The surface this antibody covers is a patchwork of loops and strands on tyrosine phosphatase-like protein N2, from Microplitis demolitor bracovirus. A loop displays a proline, a tyrosine and a glutamate in a row, and nearby strands offer nonpolar side chains and backbone groups that can form hydrogen bonds.

Target sequence: MQGPMKNTVADFWKVVWQQHSHVIVMLTKIKEGGNEKCHQYWCPYEDNLLVTEEYTIKTLRVTVRPNYIRTFLEITDKTTQRSRKITHFQCLHWPEHSMPSDLAWFIDFIKMTNRVRKAVHEDILGRFQRVF

The binder is an antibody Fv, which starts as: VH: QITLKESGPTLVKPTQTLTLTCTFSGFSLSEFNVSISWIRQPPGKALEWLALIYANDAKANNPSLKSRLTVTKDTSKNQVVLTMTNMDPVDTATYYCARDKWLSGMDYWGQGTLVTVSS VL: DIQMTQSPSSLSTSVGDRVTITCRASQGIDYVLAWYQQKPGKAPKLLIYEASKLQSGVASRFSGSGSGTDFTFTISSLQPEDVATYFCQQGIRLPLTFGQGTKLEIK

Structure prediction before any mutation:
Amino acid sequence: MQGPMKNTVADFWKVVWQQHSHVIVMLTKIKEGGNEKCHQYWCPYEDNLLVTEEYTIKTLRVTVRPNYIRTFLEITDKTTQRSRKITHFQCLHWPEHSMPSDLAWFIDFIKMTNRVRKAVHEDILGRFQRVF
Amino acid sequence: QITLKESGPTLVKPTQTLTLTCTFSGFSLSEFNVSISWIRQPPGKALEWLALIYANDAKANNPSLKSRLTVTKDTSKNQVVLTMTNMDPVDTATYYCARDKWLSGMDYWGQGTLVTVSS
Amino acid sequence: DIQMTQSPSSLSTSVGDRVTITCRASQGIDYVLAWYQQKPGKAPKLLIYEASKLQSGVASRFSGSGSGTDFTFTISSLQPEDVATYFCQQGIRLPLTFGQGTKLEIK
């Protein structure tokens, strides 16, 4: 939002880079469980960039589904020019009222995001095996 | 109450630069998933998207016009500014700014300002 | 660029009739389609977003459906105040693009 929130976006991407994160799951209504403020920390449109001091974040592909948005992002370290792929999931529907259909859907969503995280990890491991 | 209003000249000569200001209230550009888009409509013709800008400075121009367009913001004044160079009579249109909520569409529009480009 | 093609370009029908307008995208846009109503001298008004979701304060006679490339906008029972031009708009990819419009008139 204002200047301090701009620095929060840069810190977010620094943590993502330092932790070698490959999947980001964003919950639209996290403020009931924690974070009440969320800056726009990527550009929603394909082929567009968000630039921070240390990184560029390019939006590669956006897939819109009724209950979630999947965005493939590419983060590039400006100094080294090394890049990583990140899969971003934005949850559009959060179970606020204990409705059974909402909870079942949410569990399936979490399972899907975990499958993607696991698949990305195994692909990276396979590449290292080939390079050795 | 959410409002947007376009301001700037209504008559511009060919080759001159147009500068339009969008002043808005009732929301902040710093809100998540909010941008300001500029759209124009020549008399009797289709709407044409021109540019957008987010609080985080992510911005984009229509590629067909991108060398002519600049979009900037002043978040403290709730203003977004569109600058368009080298105006031509074909650029005569009503110019709108709108709150763009991405997937949720452009939910609030200014009333528009007609800009005539004539000698 | 994603071209949005509306059909028909104009339509004249009677109060109470069902109105159907179609919109085709030149590329897949998932569900990211909005419908707008524009009356002469006025700014567009958002009616439908995400292909089928009704904007707050919009009458329930308006509806939308479709996904991918083919979309439909329906007025279930035309009212006199619905005389306007209607536009679709894709919001998934820049540049954002609008259909050419459908002018709706009453006989």
């Amino acid at each position: 939002m204002q200047g301090p929130m701009k620095n929060t976006v840069a810190d977010f991407w620094k943590v993502v880079w330092q932790q070698h994160s490959h999947v980001i799951v964003m919950l639209t209504k996290i403020k009931e469980g924690g974070n009440e403020k969320c800056h726009q920390y990527w550009c929603p449109y394909e082929d567009n960039l968000l630039v921070t001091e240390e990184y560029t974040i390019k939006t590669l592909r956006v897939t819109v589904r009724p209950n979630y948005i999947r965005t493939f992002l590419e983060i590039t370290d400006k100094t080294t020019q090394r890049s990583r792929k990140i899969t971003h999931f934005q949850c559009l529907h959060w179970p606020e009222h204990s409705m059974p259909s909402d909870l079942a859907w949410f569990i399936d969503f979490i399972k899907m995001t975990n499958r993607v995280r696991k698949a990305v990890h195994e692909d990276i491991l396979g590449r290292f095996q080939r390079v050795f | 109450q959410i409002t947007l209003k376009e301001s700037g000249p209504t008559l511009v000569k060919p080759t001159q630069t147009l500068t339009l200001t969008c002043t808005f209230s009732g929301f902040s550009l710093s809100e998540f998933n909010v941008s300001i888009s500029w759209i124009r409509q020549p008399p009797g013709k289709a709407l044409e998207w021109l540019a957008l800008i987010y609080a985080n400075d992510a911005k984009a121009n229509n590629p067909s016009l991108k060398s002519r367009l600049t979009v900037t913001k002043d978040t403290s004044k709730n203003q977004v500014v569109l600058t368009m160079t080298n105006m031509d009579p074909v650029d005569t249109a009503t110019y709108y700014c709108a709150r763009d909520k991405w997937l949720s569409g452009m939910d609030y529009w200014g009333q528009g300002t007609l800009v005539t480009v004539s000698s | 660029d994603i071209q949005m093609t509306q059909s028909p370009s104009s339509l004249s029908t009677s109060v109470g009739d069902r109105v159907t307008i179609t919109c085709r995208a030149s590329q897949g846009i998932d569900y990211v389609l909005a419908w707008y109503q524009q009356k002469p001298g006025k700014a567009p008004k958002l009616l439908i977003y995400e292909a089928s979701k009704l904007q707050s304060g919009v009458a329930s006679r308006f509806s939308g459906s479709g996904s991918g490339t083919d979309f439909t906008f329906t007025i279930s029972s035309l009212q006199p105040e619905d005389v306007a031009t209607y536009f679709c708009q894709q919001g998934i990819r820049l540049p954002l693009t609008f259909g050419q419009g459908t002018k709706l008139e009453i006989k």

All structures and binding outcomes here are computed rather than measured. Numbering runs sequentially along each chain. Binder residues are labelled heavy or light, and unlabelled residues belong to the target.

At the outset, heavy Leu52, heavy Tyr54, heavy Trp102, light Leu94 and light Leu96 gather around target Tyr45. Heavy Phe32 rests by Met26 and Trp42, while the first light loop meets Val64. Each variant is built on the template, meaning the best design so far.

## Heavy S30D

If the binder is given heavy S30D, it is predicted to bind about as strongly. The serine, in CDR-H1, has no lasting contact with the target. Aspartate forms a salt bridge with Lys6 and a backbone hydrogen bond to His39, but the cost of stripping water from charged groups may offset these gains. The template is unchanged.

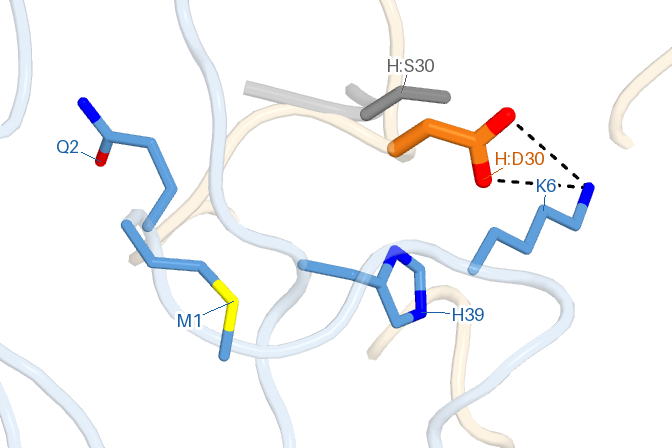
Heavy S30D near target Lys6 and His39, with the old side chain gray, the new one orange and target residues blue. Throughout, dashed lines are the polar contacts of just the one model drawn; the text goes by what most predictions agree on, which may be fewer bonds.

## Heavy L52F and A58Y, light G91V

One would expect the variant combining heavy L52F, heavy A58Y and light G91V to bind more weakly than the template. Heavy Phe52 still meets Tyr45, light Val91 only grazes it, and heavy Tyr58 reaches Pro44 as well as Cys43. However, heavy Phe32 and heavy Asn33 lose their contacts with Gln40. The added bulk may shift the binder, and the set is dropped.

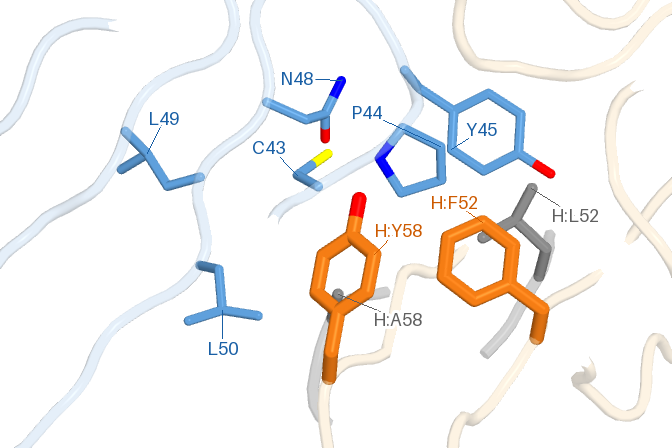
Heavy A58Y and L52F beside target Cys43, Pro44 and Tyr45.

## Heavy F32M

With heavy F32M, predicted affinity is maintained. Flexible methionine keeps the ring's contacts with Met26, Cys38, Gln40 and Trp42, and adds His39 and Tyr41. This patch apparently does not require an aromatic group, but without a gain the template keeps phenylalanine.

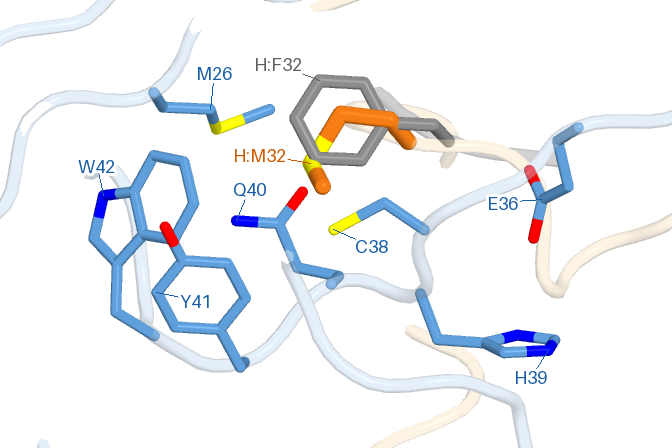
Heavy F32M among target Met26, Cys38, Gln40 and Trp42.

## Heavy Y54W

In the case of heavy Y54W, affinity is expected to stay put. Tryptophan lies against Gln40, Pro44 and Tyr45 just as tyrosine does, suggesting that either flat ring serves at this CDR-H2 position. Tyrosine stays.

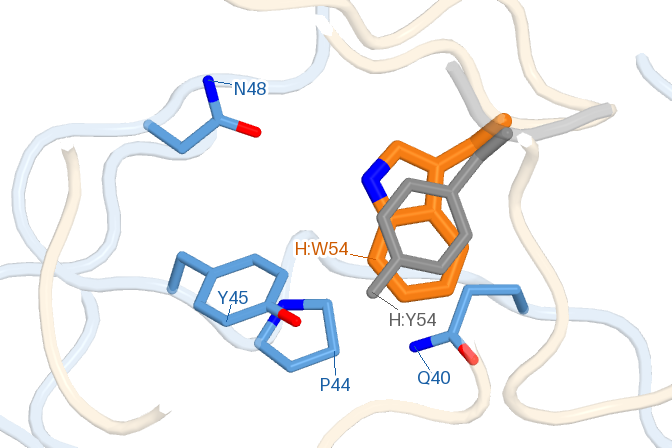
Heavy Y54W with target Gln40, Pro44 and Tyr45.

## Heavy N56A

If heavy N56A is introduced, the binder is predicted to hold the target less strongly. Alanine still touches Leu50, but its methyl group cannot replace the asparagine's hydrogen bond to the Gln40 backbone. That loss is a plausible cause, although heavy Tyr54 also slips off Tyr45 and heavy Leu103 off Val64. Asparagine is retained.

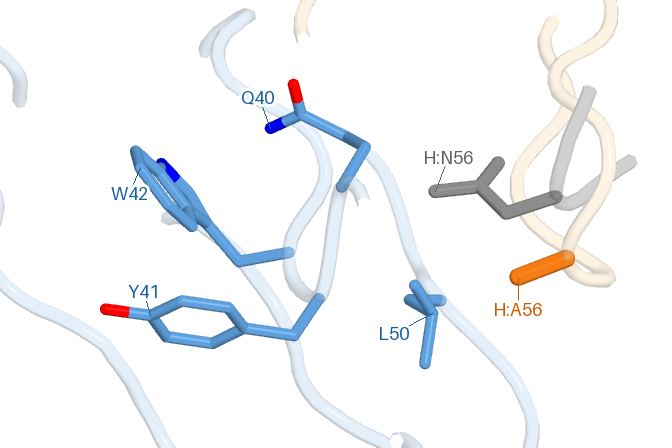
Heavy N56A near target Gln40 and Leu50.

## Heavy N33D

The heavy N33D variant is expected to bind about as tightly as the template. This residue bonds to Gln40 through its own backbone, so the link can survive a change from amide to acid in the side chain. The mutation is not kept.

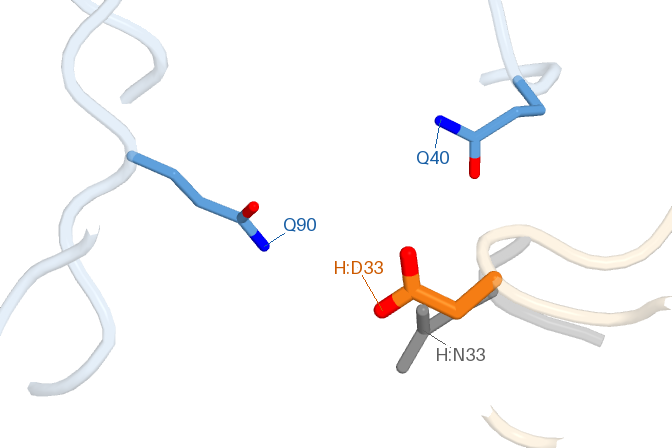
Heavy N33D with target Gln40 and Gln90.

## Light G91F

For light G91F, computed affinity holds level. Although phenylalanine is far larger than glycine, this CDR-L3 position still only brushes Tyr45. There seems to be room for a ring but little for it to grip, and glycine remains.

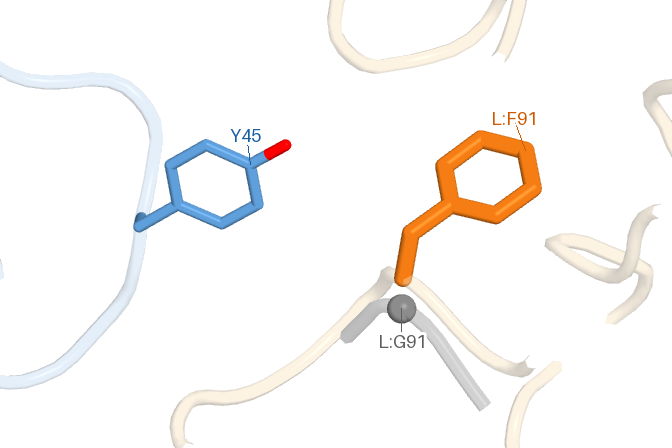
Light G91F next to target Tyr45.

## Light I92V

After light I92V, affinity is predicted to stay much the same. Isoleucine makes only glancing contact with Tyr45 and Val64, and the shorter valine skims Tyr45 alone. Trimming such a peripheral side chain probably removes little useful surface. The template carries on unchanged.

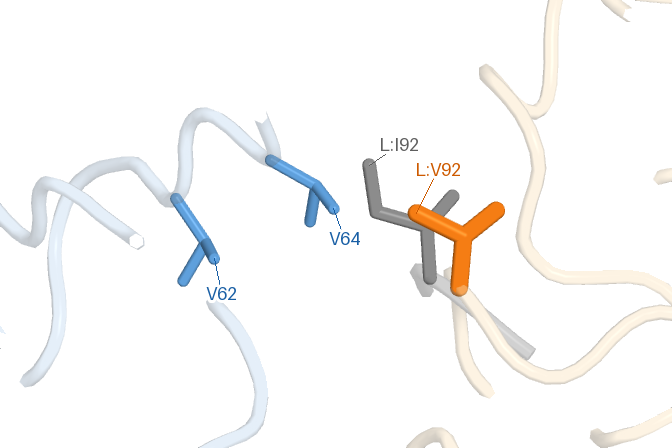
Light I92V near target Val62 and Val64.

## Heavy F32Y

If the binder takes heavy F32Y, its modelled binding is about as strong. The added hydroxyl allows a hydrogen bond to Gln90, and the residue gains Asn35 while giving up Cys38 and Trp42. This looks like an even trade, so phenylalanine stays.

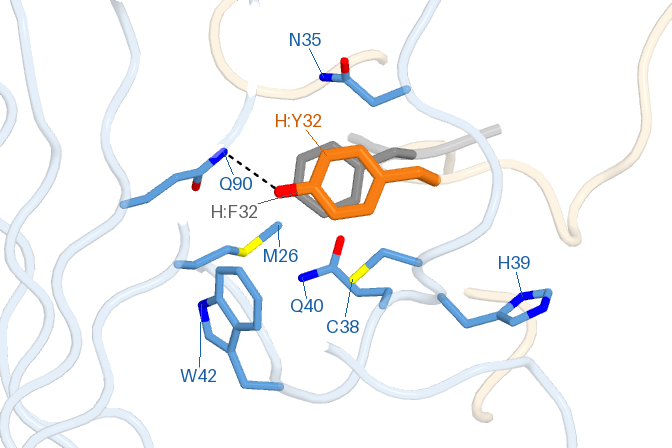
Heavy F32Y among target Met26, Asn35, Gln40 and Gln90.

## Heavy W102F

One would expect the heavy W102F variant to bind more tightly than the template. In CDR-H3, tryptophan touches Pro44, Tyr45 and Ile69, whereas phenylalanine here keeps just Pro44 and Tyr45. Elsewhere, Glu32 gains a salt bridge with heavy Arg99 but also comes near the like charge of heavy Asp107.

The contacts do not clearly explain the gain, though a compact ring may settle more easily against the proline and tyrosine. This variant becomes the template.

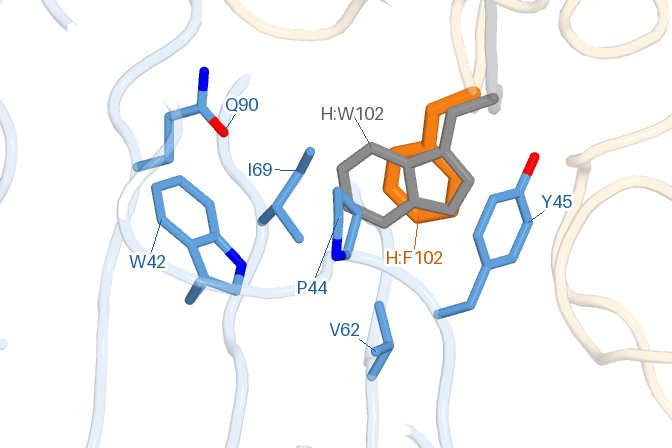
Heavy W102F beside target Pro44, Tyr45 and Ile69.

## Heavy Y54W, light R93Y and L96F

With heavy Y54W, light R93Y and light L96F together, predicted affinity worsens. Light Tyr93 touches Glu46 but cannot form arginine's salt bridge. Heavy Trp54 and light Phe96 both meet Tyr45, while heavy Leu52 loses it and heavy Asn56 loses its bond to the Gln40 backbone. Crowding is possible, but no single mutation can be blamed. None is carried forward.

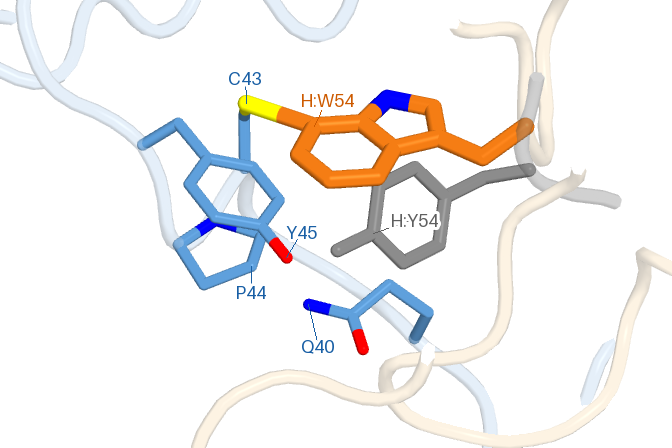
Heavy Y54W with target Cys43, Pro44 and Tyr45.

## Heavy D100I

In the case of heavy D100I, affinity is expected to hold steady. In the current template, the aspartate forms a hydrogen bond with Tyr45, which isoleucine hardly reaches. That bond appears dispensable, or else new contacts from heavy Asn56 to His39 and Gln40 compensate. Aspartate stays.

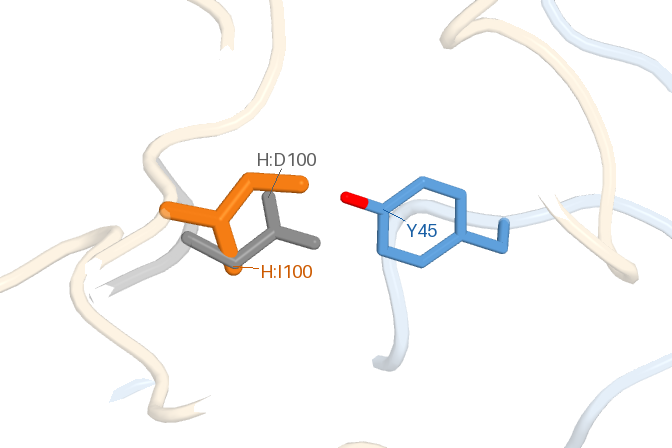
Heavy D100I next to target Tyr45.

## Heavy A58S, K101R and F102W

If the heavy chain receives A58S, K101R and F102W, binding is predicted to be about as strong. Heavy Ser58 adds a hydrogen bond to the Leu49 backbone, heavy Arg101 finds no stable partner on the target, and heavy Trp102 reaches Ile69. Tryptophan fares worse than phenylalanine when compared alone, so the other mutations may be compensating. The template stands.

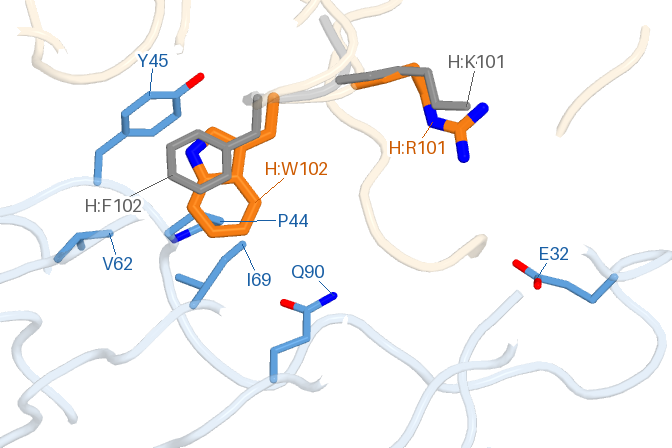
Heavy F102W and K101R with target Glu32, Pro44, Tyr45 and Ile69.

## Light D30M

The light D30M variant is expected to bind more tightly than the template. This CDR-L1 residue gives up a hydrogen bond to the Val64 backbone and now lies across both Thr63 and Val64. An uncharged side chain may suit this strand because it is cheaper to bury than a carboxylate. Both the attractive and repulsive pairings at Glu32 also disappear. Light Met30 joins the template.

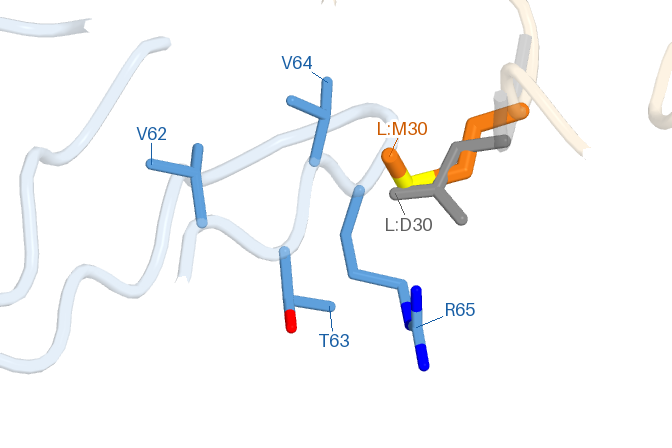
Light D30M along target Val62, Thr63, Val64 and Arg65.

## Heavy S30D, light M30Y and L96F

With heavy S30D, light M30Y and light L96F, computed affinity improves. Light Tyr30 still covers Thr63 and Val64 and adds a hydrogen bond to the Val62 backbone, pairing a broad ring with a polar tip. Heavy Asp30 rests against His39 and bonds to it through its own backbone. Light Phe96 keeps leucine's contact with Tyr45, and light Arg93 gains a salt bridge to Asp47.

Heavy S30D alone is neutral on the starting template, but the credit here cannot be divided. All three mutations enter the template.

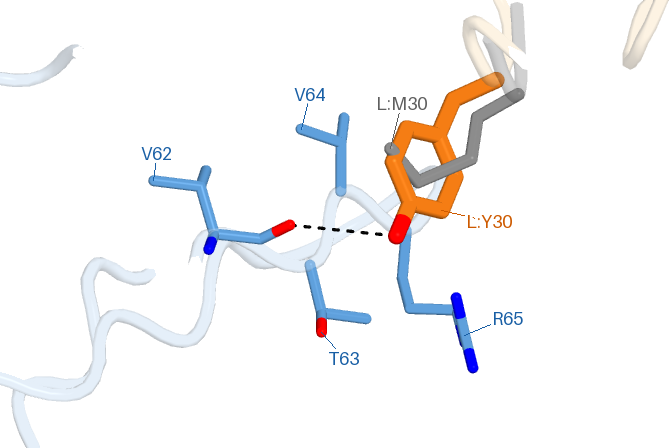
Light M30Y beside target Val62, Thr63 and Val64.

## Heavy F32Y revisited

When heavy F32Y is made on this template, affinity is predicted to stay put. Tyrosine again bonds to Gln90, this time keeping Trp42 and exchanging Cys38 for Ile30 and Glu36. The new bond may simply repay the hydroxyl's lost interactions with water. Phenylalanine remains.

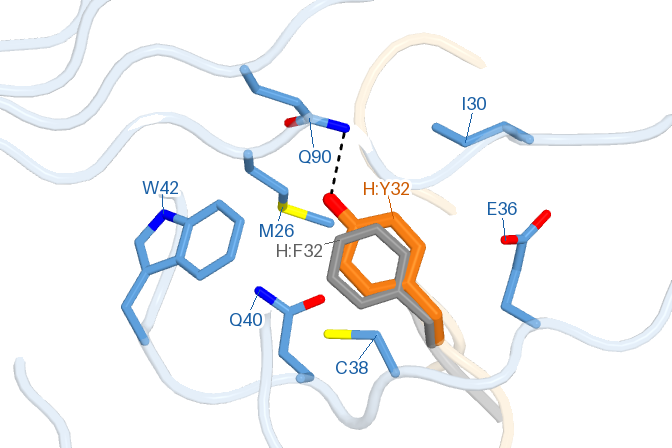
Heavy F32Y among target Met26, Ile30, Glu36, Trp42 and Gln90.

## Heavy F32V, A58M and K59L

If heavy F32V, A58M and K59L are combined, the binder is expected to bind about as strongly. Heavy Val32 leaves the Met26 and Trp42 patch and touches only Asn35. Heavy Met58 extends to Leu50, and heavy Leu59 loses lysine's faint contact with Asn48. New hydrogen bonds from heavy Asn33 to Glu36 and the Cys38 backbone may help offset the missing ring. The set is not adopted.

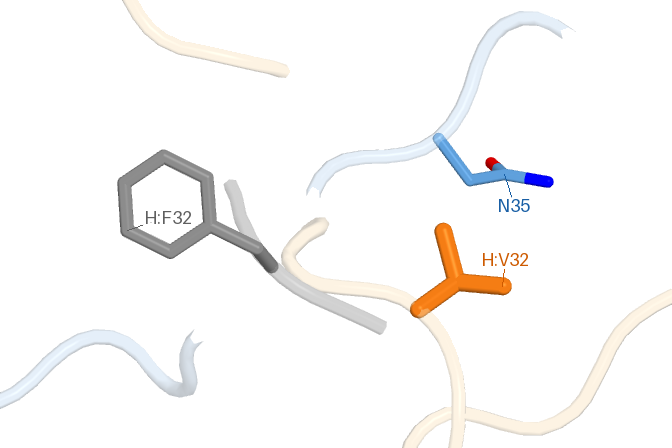
Heavy F32V near target Asn35, with the old binder laid onto the new pose.

## Light R93F

One would expect the light R93F variant to bind about as tightly as the template. Phenylalanine stays against Glu46 but forfeits the salt bridges to Glu46 and Asp47. Those charge pairs may add little overall, or the ring's packing may replace them. Arginine is kept.

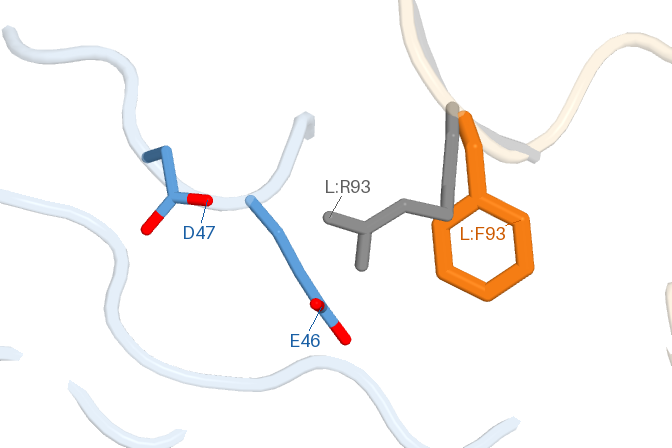
Light R93F with target Glu46 and Asp47.

## Heavy F102M, light Y30M and R93Q

With heavy F102M, light Y30M and light R93Q, predicted affinity is far worse. Heavy Met102 keeps the ring's partners, Pro44, Tyr45 and Ile69, but lacks its flat face. Light Met30 loses Thr63 and the Val62 backbone bond, and light Gln93 disengages from the target. Heavy Leu103 and light Val32 also come away from Val64. Weakening several regions at once may explain the large drop, and the variant is discarded.

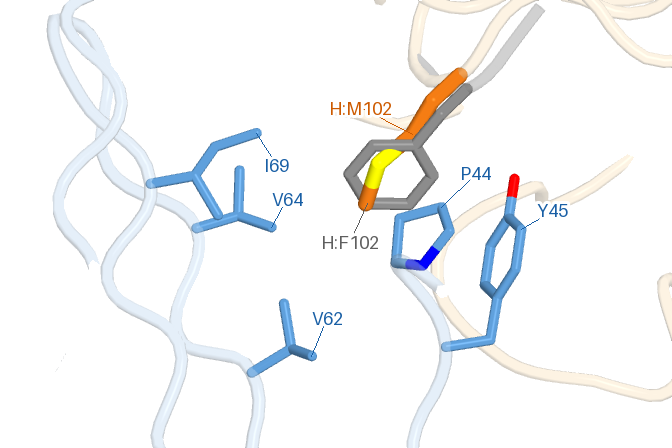
Heavy F102M beside target Pro44, Tyr45 and Ile69.

## What this target wants

The best design carries heavy S30D, heavy W102F, light D30Y and light L96F. It is predicted to bind far better than the starting antibody, with moderate confidence in the modelled interface.

Final sequence: VH: QITLKESGPTLVKPTQTLTLTCTFSGFSLDEFNVSISWIRQPPGKALEWLALIYANDAKANNPSLKSRLTVTKDTSKNQVVLTMTNMDPVDTATYYCARDKFLSGMDYWGQGTLVTVSS VL: DIQMTQSPSSLSTSVGDRVTITCRASQGIYYVLAWYQQKPGKAPKLLIYEASKLQSGVASRFSGSGSGTDFTFTISSLQPEDVATYFCQQGIRLPFTFGQGTKLEIK

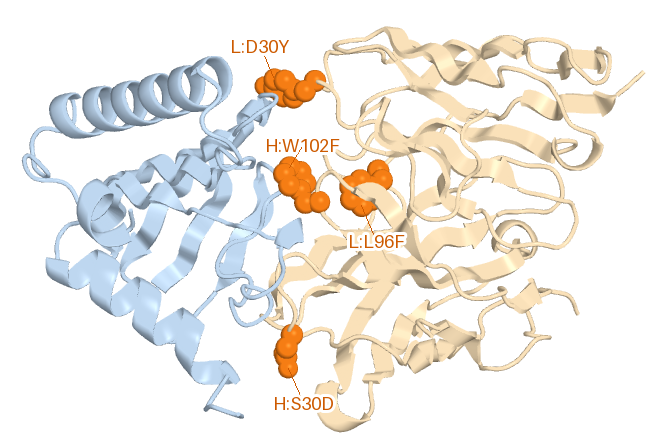
The whole final complex, with the target pale blue, the binder pale orange and side chains that differ from the start as orange spheres.

The predictions favor a nonpolar and aromatic collar around target Pro44 and Tyr45, supplied by heavy Leu52, heavy Tyr54, heavy Phe102, light Leu94 and light Phe96. The clearest preference there is phenylalanine over tryptophan at heavy 102. Along the strand from Val62 to Val64, they favor a sizeable uncharged residue at light 30: methionine beats aspartate, and tyrosine features in the best combination. Heavy Leu103 and light Val32 help cover Val64, while heavy Asn56 appears worth keeping for its bond to the Gln40 backbone.

Other positions look more forgiving. Heavy 32 accepts phenylalanine, methionine or tyrosine, and light 93 accepts arginine or phenylalanine, both of which reach Glu46. An extra hydrogen bond or salt bridge does not reliably improve predicted binding. The predictions argue against shortening heavy Asn56 to alanine, enlarging several residues around Tyr45 together, or replacing heavy Phe102, light Tyr30 and light Arg93 all at once with flexible, neutral side chains.